Designing an antibody Fv against an SRPBCC family protein

The target was an SRPBCC family protein from Pseudonocardia: MRIEADETRSFAIPAERVWPLVSVVHGYLDCIPEVIAYETDSADLTAAFDARLKVGPVQWKVPGSAAVTPVVPGREVAVQLTAPKLVLGYEGALSLTDVGAGAVRVGYRGAITCEHAMIARLHFLLRQILVDHVDLVLDGIVGQAERSYQAERALLGRSGAPHRRS

The starting Fv, numbered sequentially along each chain, was: VH: EVQLVQSGAEVKKPGESLRISCKGSGYTFTDWYIEWVRQMPGKGLEWMGDIYPYDSDINYSPSFQGHVTISADKSISTAYLQWSSLKASDTAMYYCARISLFELGALAYWGQGTLVTVSS VL: DIVMTQTPLSLPVTPGEPASISCKSSQSLWDDLFEEDALTWYLQKPGQSPQLLIYWASNRASGVPDRFSGSGSGTDFTLKISRVEAEDVGVYYCQNDYSIPFTFGQGTKLEIK

Predicted starting complex, target first:
Amino acid sequence: MRIEADETRSFAIPAERVWPLVSVVHGYLDCIPEVIAYETDSADLTAAFDARLKVGPVQWKVPGSAAVTPVVPGREVAVQLTAPKLVLGYEGALSLTDVGAGAVRVGYRGAITCEHAMIARLHFLLRQILVDHVDLVLDGIVGQAERSYQAERALLGRSGAPHRRS
Amino acid sequence: EVQLVQSGAEVKKPGESLRISCKGSGYTFTDWYIEWVRQMPGKGLEWMGDIYPYDSDINYSPSFQGHVTISADKSISTAYLQWSSLKASDTAMYYCARISLFELGALAYWGQGTLVTVSS
Amino acid sequence: DIVMTQTPLSLPVTPGEPASISCKSSQSLWDDLFEEDALTWYLQKPGQSPQLLIYWASNRASGVPDRFSGSGSGTDFTLKISRVEAEDVGVYYCQNDYSIPFTFGQGTKLEIK
């Protein structure tokens, strides 16, 4: 079973302000509400995590691993997760395209594969998890960074130097 | 409440086509696989396959692959089982079913069945 | 395909006495995620659709009387009825929920002597 989601949005923030936030593994794990704990390596490129899968009245802790690979530094990153007990793999790809005027186009696509026969029957839950993850990466990481950047610019404009006159 | 309501009994001749239906209500139809189960006269239950109506992801039992067509129309919350050319050996009761979230993996909801009789 | 084998195929029982039905799978149904066996039991009463009795080998579905119990693990499973009642008449099926195709056993017909 394979589920895919793909979203692209433009943000009023320079690409160089976004890259540090999307090139580390913890950023993606924070955008998966089912992940309840993780430990990263010193470079913040790999992690071991625990997720909580809730099905009806029962829930399980599901261990997994994650990795982030800068495919093209400053522009493209690959995201990989595995959860062996679910027979689940995840492949994500995020891209930054400078569109001028201090703006960036951010694309994020992800795919879940799952071969656990009983869990695969809950296709809608896995789809919901994937869609929420993609939305949180765009809105929760990049959108929050945009809002902070714009607030910073607004404060500097209010406190800026007086205009000179001729 | 979850309900699966199937189309009525059918009497057909060999070589005729047939499509029977299963209408789901009381839940989000596109979120759940609809399973099909055959029961030949005096015989046991046989899992035929299933469909995920959202994107028409279909699984067939190898015994039924190429012999029937499973499909769905999500706009009317209905799954279908179809034959292009019926055989006498297709005479059976056909059930649709769905799992429950609480008894994951187990078929908790069943339609009332559609009896298909194919005779010359 | 996982082959599910039930014994006996016919089970005449005197009311009030216990009944036991065996189901054997051609391979293990143990699931590492659930830490349970993916084995389900159904009852089909005369003229009715099947109804769920037991899921994950030993858990009774909602509304199922406690005289029904499931046990076993791996490849060997048993459904027991502690005291058979007239309403228990019908055909009992086990099903593999471990992998596609989700095969059923042949059925065990329980009848009152």

All structures and binding effects were computed from a model's assessment of the interface, not measured.

1. The first candidate combined VH Asp31Met, VH Leu104Trp and VL Phe102Tyr. On the target, the aspartate had touched Phe124, the leucine Met118 and Leu122, and the phenylalanine Ala117 and Arg121. The edits were predicted to weaken binding greatly, so the starting design remained the reference. No reliable bound structure emerged to show which edit was responsible.

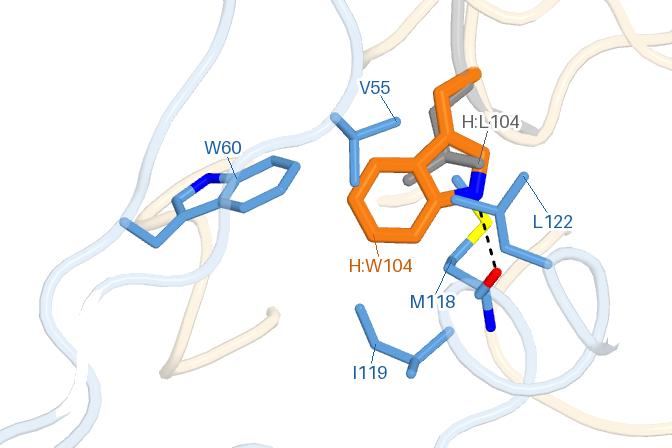
VH Leu104Trp is shown near target Met118 and Leu122, with the old side chain gray, the new one orange and target residues blue. Here and below, any dashes link polar atoms that lie close in one sampled model; the description keeps to bonds found in a majority of the models.

2. VH Leu107Ile changed a CDR-H3 residue with no steady contact, while VL Phe34Met replaced a CDR-L1 ring lying against target Trp60, His116, Met118 and Ile119. Predicted binding was about the same, and the reference stood. Methionine kept only Trp60 and Met118, a loss perhaps offset by a new salt bridge from VL Asp97 to target Arg121.

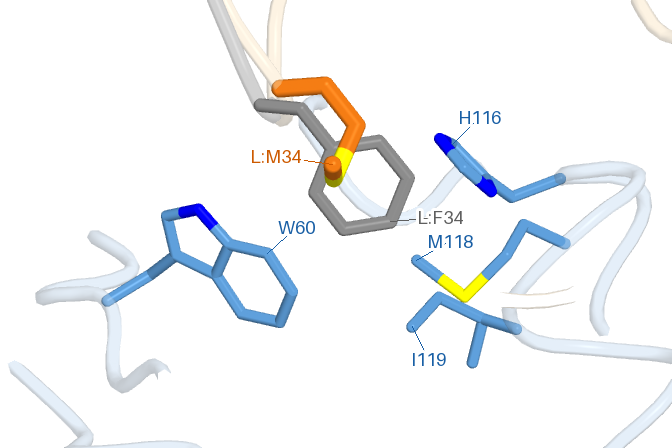
VL Phe34Met is shown with target Trp60, His116, Met118 and Ile119.

3. VL Phe34Tyr added a hydroxyl to that same ring, and VH Leu101Phe enlarged a CDR-H3 residue beside target Val55 and Gly56. This candidate was expected to be a weaker binder. VH Phe101 additionally reached target Phe124, but VL Tyr34 lost target His116 and Ile119, and VL Leu33 lost target Lys85. Looser CDR-L1 packing may have outweighed the gain.

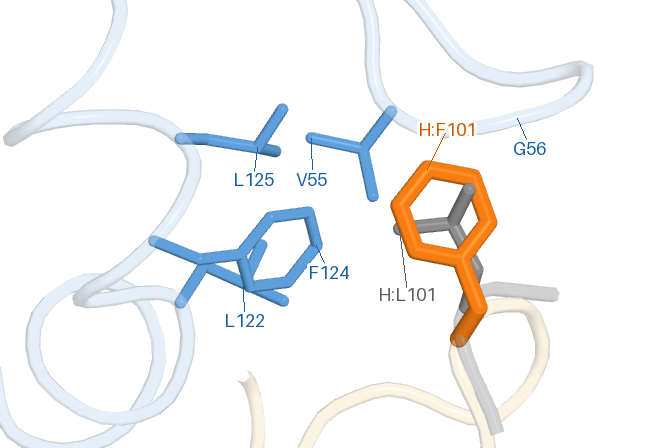
VH Leu101Phe is shown with target Val55, Gly56 and Phe124.

4. VL Asp31Lys reversed the charge of a CDR-L1 residue that hydrogen-bonded to target His116. This edit alone was predicted to weaken binding sharply, and the complex could not be modelled with confidence. Lysine is longer than aspartate and cannot accept a hydrogen bond when charged, so it probably disrupted the pairing with histidine.

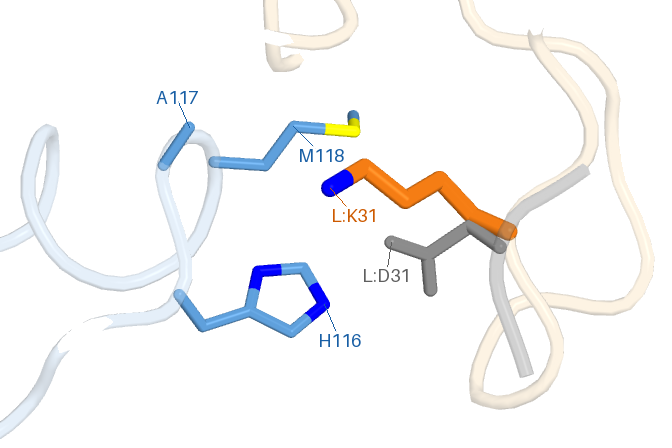
VL Asp31Lys is shown with target His116, Ala117 and Met118.

5. VH Tyr52Asn shortened a CDR-H2 residue that lay against target His123 and Phe124 and hydrogen-bonded to the latter's backbone. The candidate was expected to be a stronger binder and became the reference. Asparagine hydrogen-bonded to target His123, which also gained a bond to the VH Asp31 backbone and contacts with VH Tyr33 and VH Tyr54. The smaller side chain apparently let both loops gather around the histidine.

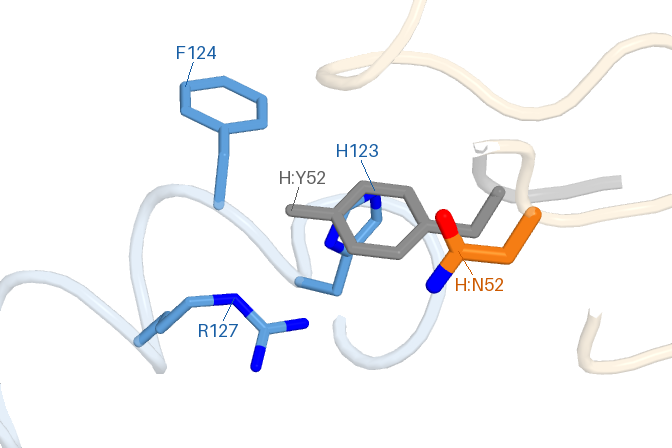
VH Tyr52Asn is shown with target His123, Phe124 and Arg127.

6. VH Asn52Tyr restored the ring in place of that His123 partner, alongside VH Leu104Arg and VL Phe34Tyr. The leucine had touched target Met118 and Leu122, and the phenylalanine target Trp60, His116 and Met118. Together they were predicted to weaken binding. The arginine moved to target Val58 and VL Tyr34 kept the ring's contacts, but the hydrogen bonds to target His123 disappeared, a plausible cause.

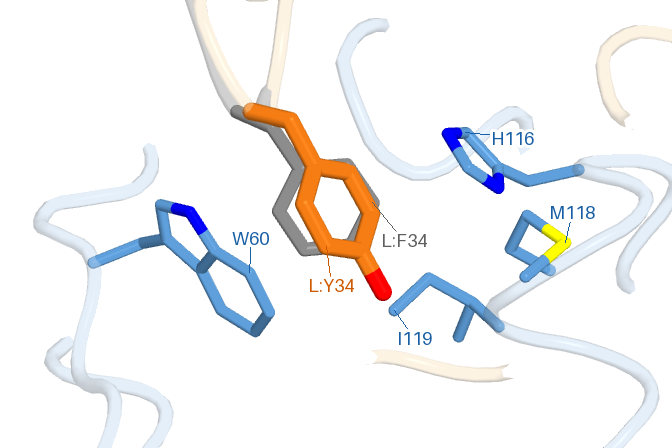
VL Phe34Tyr is shown with target Trp60, His116 and Met118.

7. VH Leu104Val trimmed the CDR-H3 leucine resting on target Met118 and Leu122. Binding was predicted to stay level, and the edit was not kept. Valine retained only Leu122, suggesting that this position's contact with Met118 was dispensable.

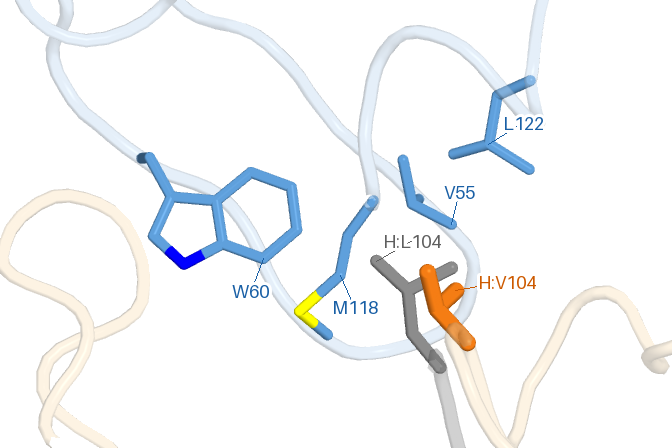
VH Leu104Val is shown with target Met118 and Leu122.

8. VH Leu104Arg replaced the same leucine, joined in CDR-L3 by VL Ile100Arg and VL Phe102Tyr. The isoleucine had grazed target Arg121, while the phenylalanine met both Ala117 and Arg121. The candidate was expected to bind much like the reference, which stayed. VH Arg104 reached target Trp60, VL Tyr102 lost target Ala117, and target Arg121 traded a salt bridge with VH Asp50 for one with VL Asp97. Gains and losses may have cancelled.

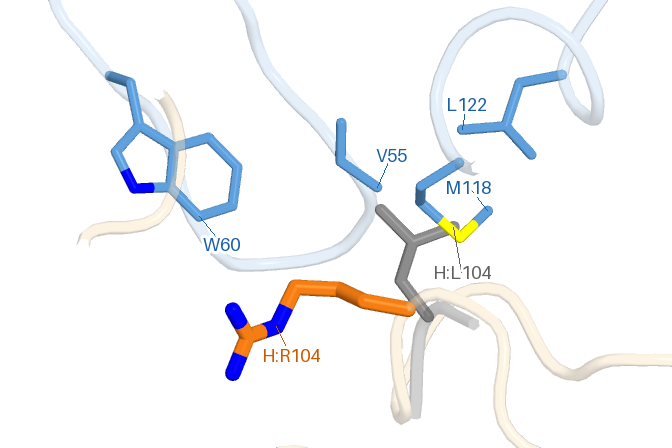
VH Leu104Arg is shown with target Trp60, Met118 and Leu122.

9. VL Leu33Phe enlarged a CDR-L1 residue nestled among target Trp60, Lys85, Leu86 and Ile119. Predicted binding hardly moved, so leucine stayed. The ring added target Leu53 and Val62, but leucine probably already covered this largely hydrophobic patch well enough.

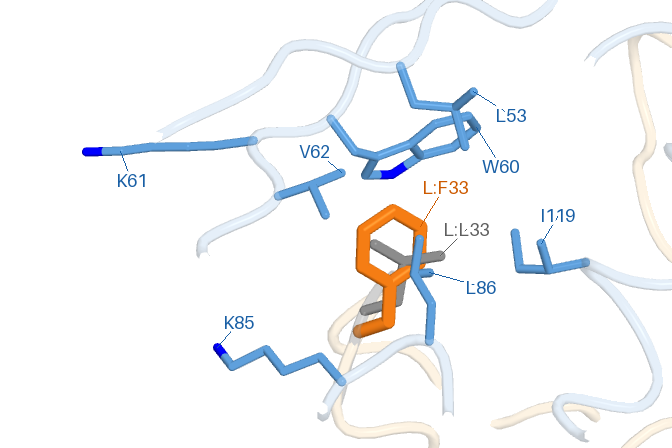
VL Leu33Phe is shown with target Leu53, Trp60, Val62, Lys85, Leu86 and Ile119.

10. VL Asp97Ser removed a CDR-L3 charge that only brushed target Met118. No real change in binding was predicted, and the reference held. Serine made the same marginal contact, consistent with a position that contributed little in this design.

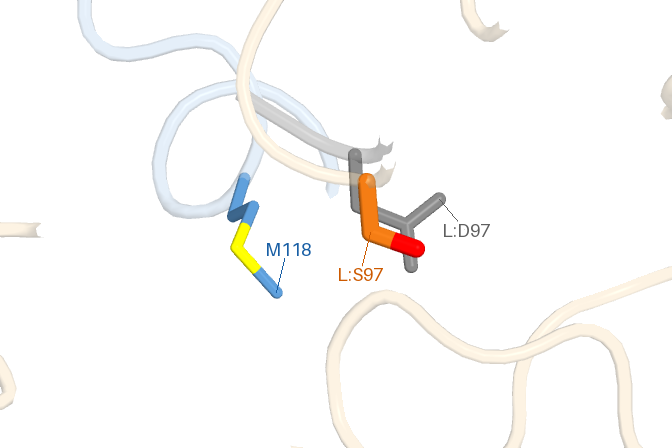
VL Asp97Ser is shown with target Met118.

11. VH Tyr54Phe, VL Phe34Asn and VL Ile100Arg came together. On the target, the tyrosine had touched His123 and Arg127, the phenylalanine Trp60, His116 and Met118, and the isoleucine, faintly, Arg121. The combination was predicted to strengthen binding, and all three edits entered the reference. VL Asn34 formed a hydrogen bond to target Trp60, VH Phe54 kept target Arg127, and VL Arg100 remained peripheral. An amide can pair with tryptophan's ring NH, making the new bond a plausible explanation, although no edit was tested alone.

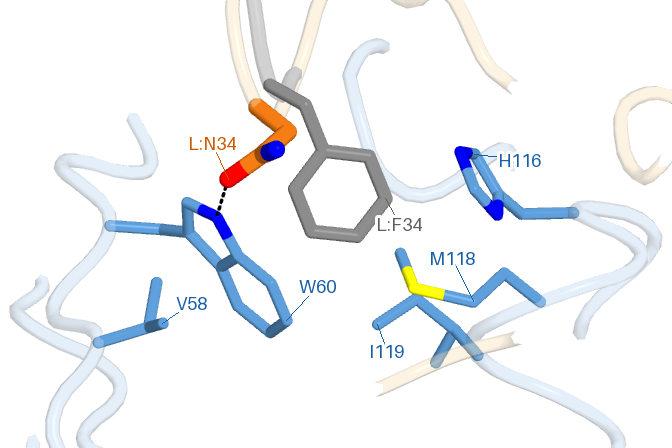
VL Phe34Asn is shown with target Trp60, His116 and Met118.

12. VL Phe102Tyr, now on its own, added a hydroxyl to the ring against target Ala117 and Arg121. A weaker binder was expected. Tyrosine kept both contacts and even hydrogen-bonded to the Ala117 backbone, so the contacts did not explain the result. Stripping water from the hydroxyl may have cost more than the bond returned.

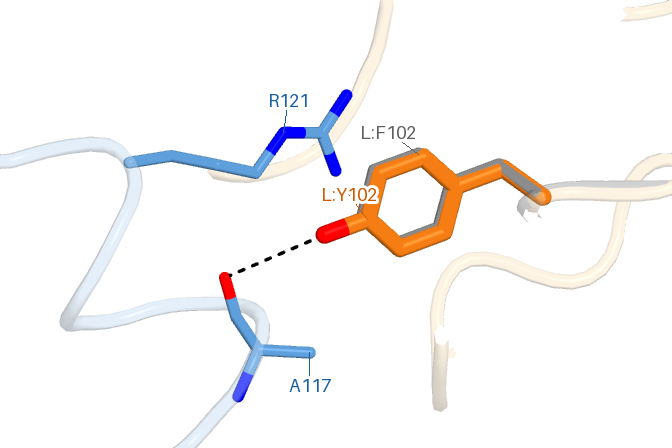
VL Phe102Tyr is shown with target Ala117 and Arg121.

13. VH Ile99Arg put a positive charge where a CDR-H3 isoleucine leaned on target Arg121. The edit was predicted to weaken binding. The two arginines sat close together and VH Glu35 lost its salt bridge to target Arg121, pointing to charge repulsion as the likely cause.

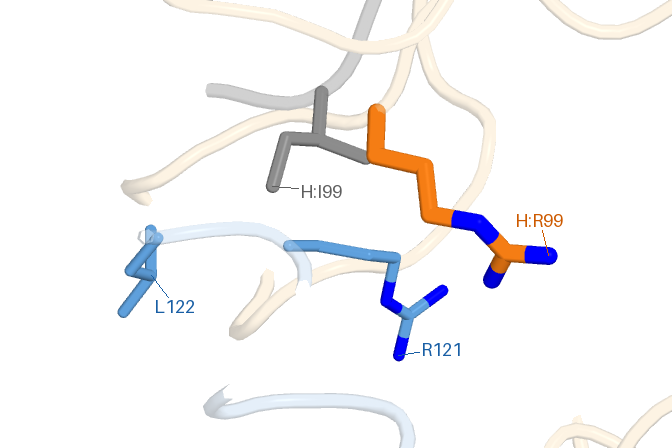
VH Ile99Arg is shown with target Arg121 and Leu122.

14. VH Thr30Asn changed a residue at the fringe of target His123, while VH Phe54Gln and VL Phe102Gln replaced rings touching target Arg127 and target Ala117 and Arg121, respectively. This candidate was expected to be a weaker binder. VH Gln54 scarcely reached Arg127, VL Gln102 lost Ala117, and target His123 exchanged its bonds to VH Asp31 and VH Asn52 for one to VH Asp55. Flexible glutamines probably replaced the flat rings poorly, though the edits could not be separated.

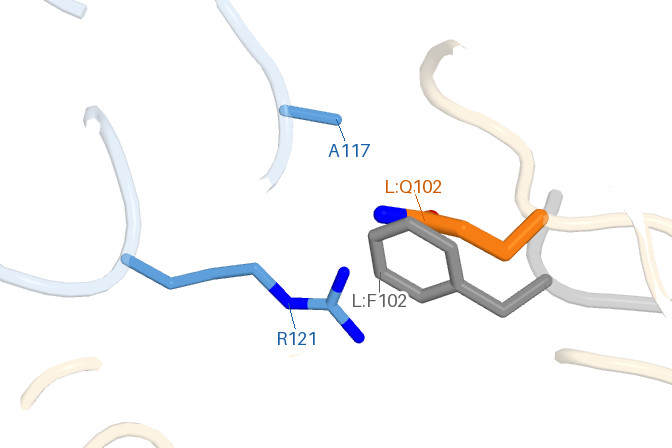
VL Phe102Gln is shown with target Ala117 and Arg121.

15. VH Asp31Met was combined with VH Phe54Asp and VL Leu33Val. On the target, the original aspartate had engaged His123 and Phe124, the phenylalanine Arg127, and the leucine Trp60, Lys85, Leu86 and Ile119. Binding was predicted to weaken severely. With no dependable structure the cause was unclear, though shrinking two hydrophobic side chains may have loosened both chains at once.

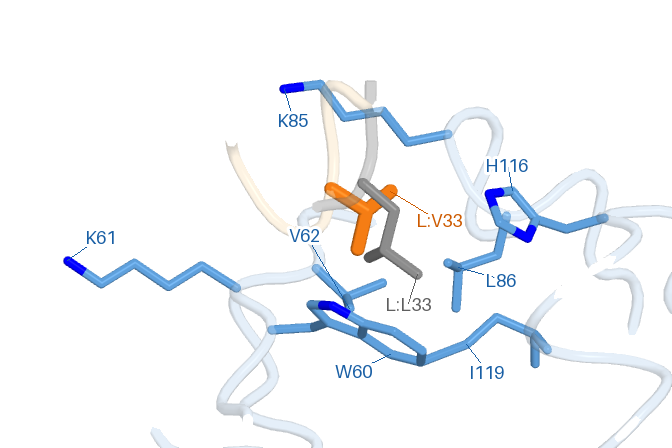
VL Leu33Val is shown with target Trp60, Lys85, Leu86 and Ile119.

16. VH Asp31Met alone replaced the CDR-H1 residue that touched target Phe124 and bonded through its backbone to target His123. It was predicted to weaken binding, though less than either combination containing it. Methionine kept Phe124, but the backbone bond vanished, VH Trp32 lost target Leu122, and VH Tyr33 lost target His123. Aspartate may have helped position the whole loop.

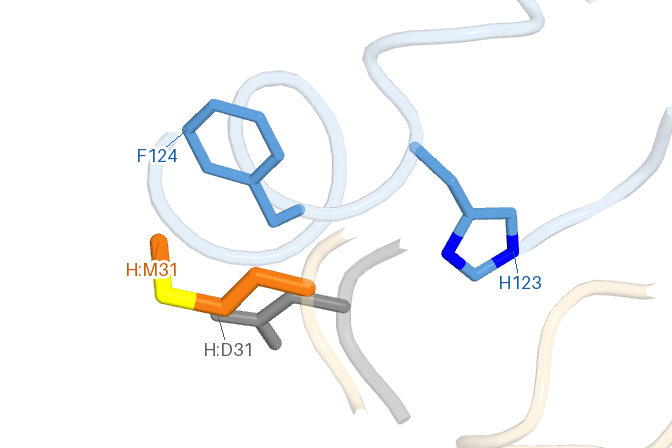
VH Asp31Met is shown with target His123 and Phe124.

17. VH Phe102Glu and VH Leu104Arg placed opposite charges in CDR-H3. The phenylalanine had touched target Pro57, and the leucine target Val55, Trp60, Met118 and Leu122. The pair was predicted to strengthen binding and was carried forward. Glutamate made no lasting target contact and arginine lay against target Val58, so the contacts offered little explanation. The charges may have favored a suitable loop shape, but neither edit could be credited alone.

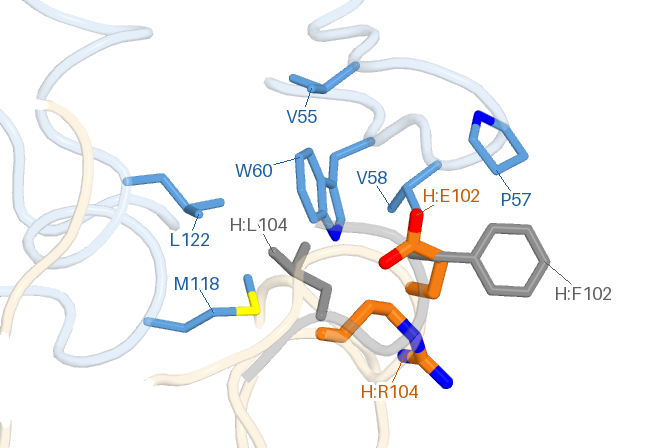
VH Leu104Arg and VH Phe102Glu are shown with target Val55, Pro57, Val58 and Trp60.

Candidate 17 was the best overall and was expected to be a far stronger binder than the start. It carried VH Tyr52Asn, Tyr54Phe, Phe102Glu and Leu104Arg, with VL Phe34Asn and Ile100Arg, and its interface was modelled with confidence.

Its sequence was: VH: EVQLVQSGAEVKKPGESLRISCKGSGYTFTDWYIEWVRQMPGKGLEWMGDINPFDSDINYSPSFQGHVTISADKSISTAYLQWSSLKASDTAMYYCARISLEERGALAYWGQGTLVTVSS VL: DIVMTQTPLSLPVTPGEPASISCKSSQSLWDDLNEEDALTWYLQKPGQSPQLLIYWASNRASGVPDRFSGSGSGTDFTLKISRVEAEDVGVYYCQNDYSRPFTFGQGTKLEIK

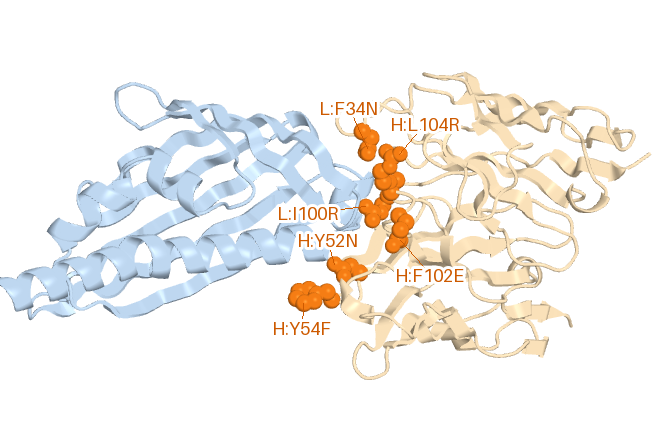
The final complex is shown with the target pale blue, the binder pale orange and side chains that differ from the start as orange spheres.

The predictions favored a binder that surrounded the target stretch from His116 to Arg127 and gave its histidines short polar partners. VL Asp31 bonded to target His116, while VH Asn52 and the backbones of VH Thr30 and VH Asp31 held target His123, flanked by aromatic rings at VH 32, 33 and 54. Target Arg121 was best served by the acid VH Glu35 and the VH Gly105 backbone, with nonpolar VH Ile99 and VL Phe102 alongside. Around target Trp60, leucine or phenylalanine suited VL 33, and the best design had a hydrogen-bonding asparagine at VL 34. VH 102 and 104 did not need to be hydrophobic and did better as a glutamate and arginine pair.

The predictions disfavored lysine at VL 31, arginine at VH 99, methionine at VH 31, and tyrosine at VH 52 or, as a lone edit, VL 102. Positive charge near target Arg121 was tolerated at the peripheral VL 100, but not where it disrupted the VH Glu35 salt bridge. Added bulk brought no predicted gain in binding, even when it added contacts.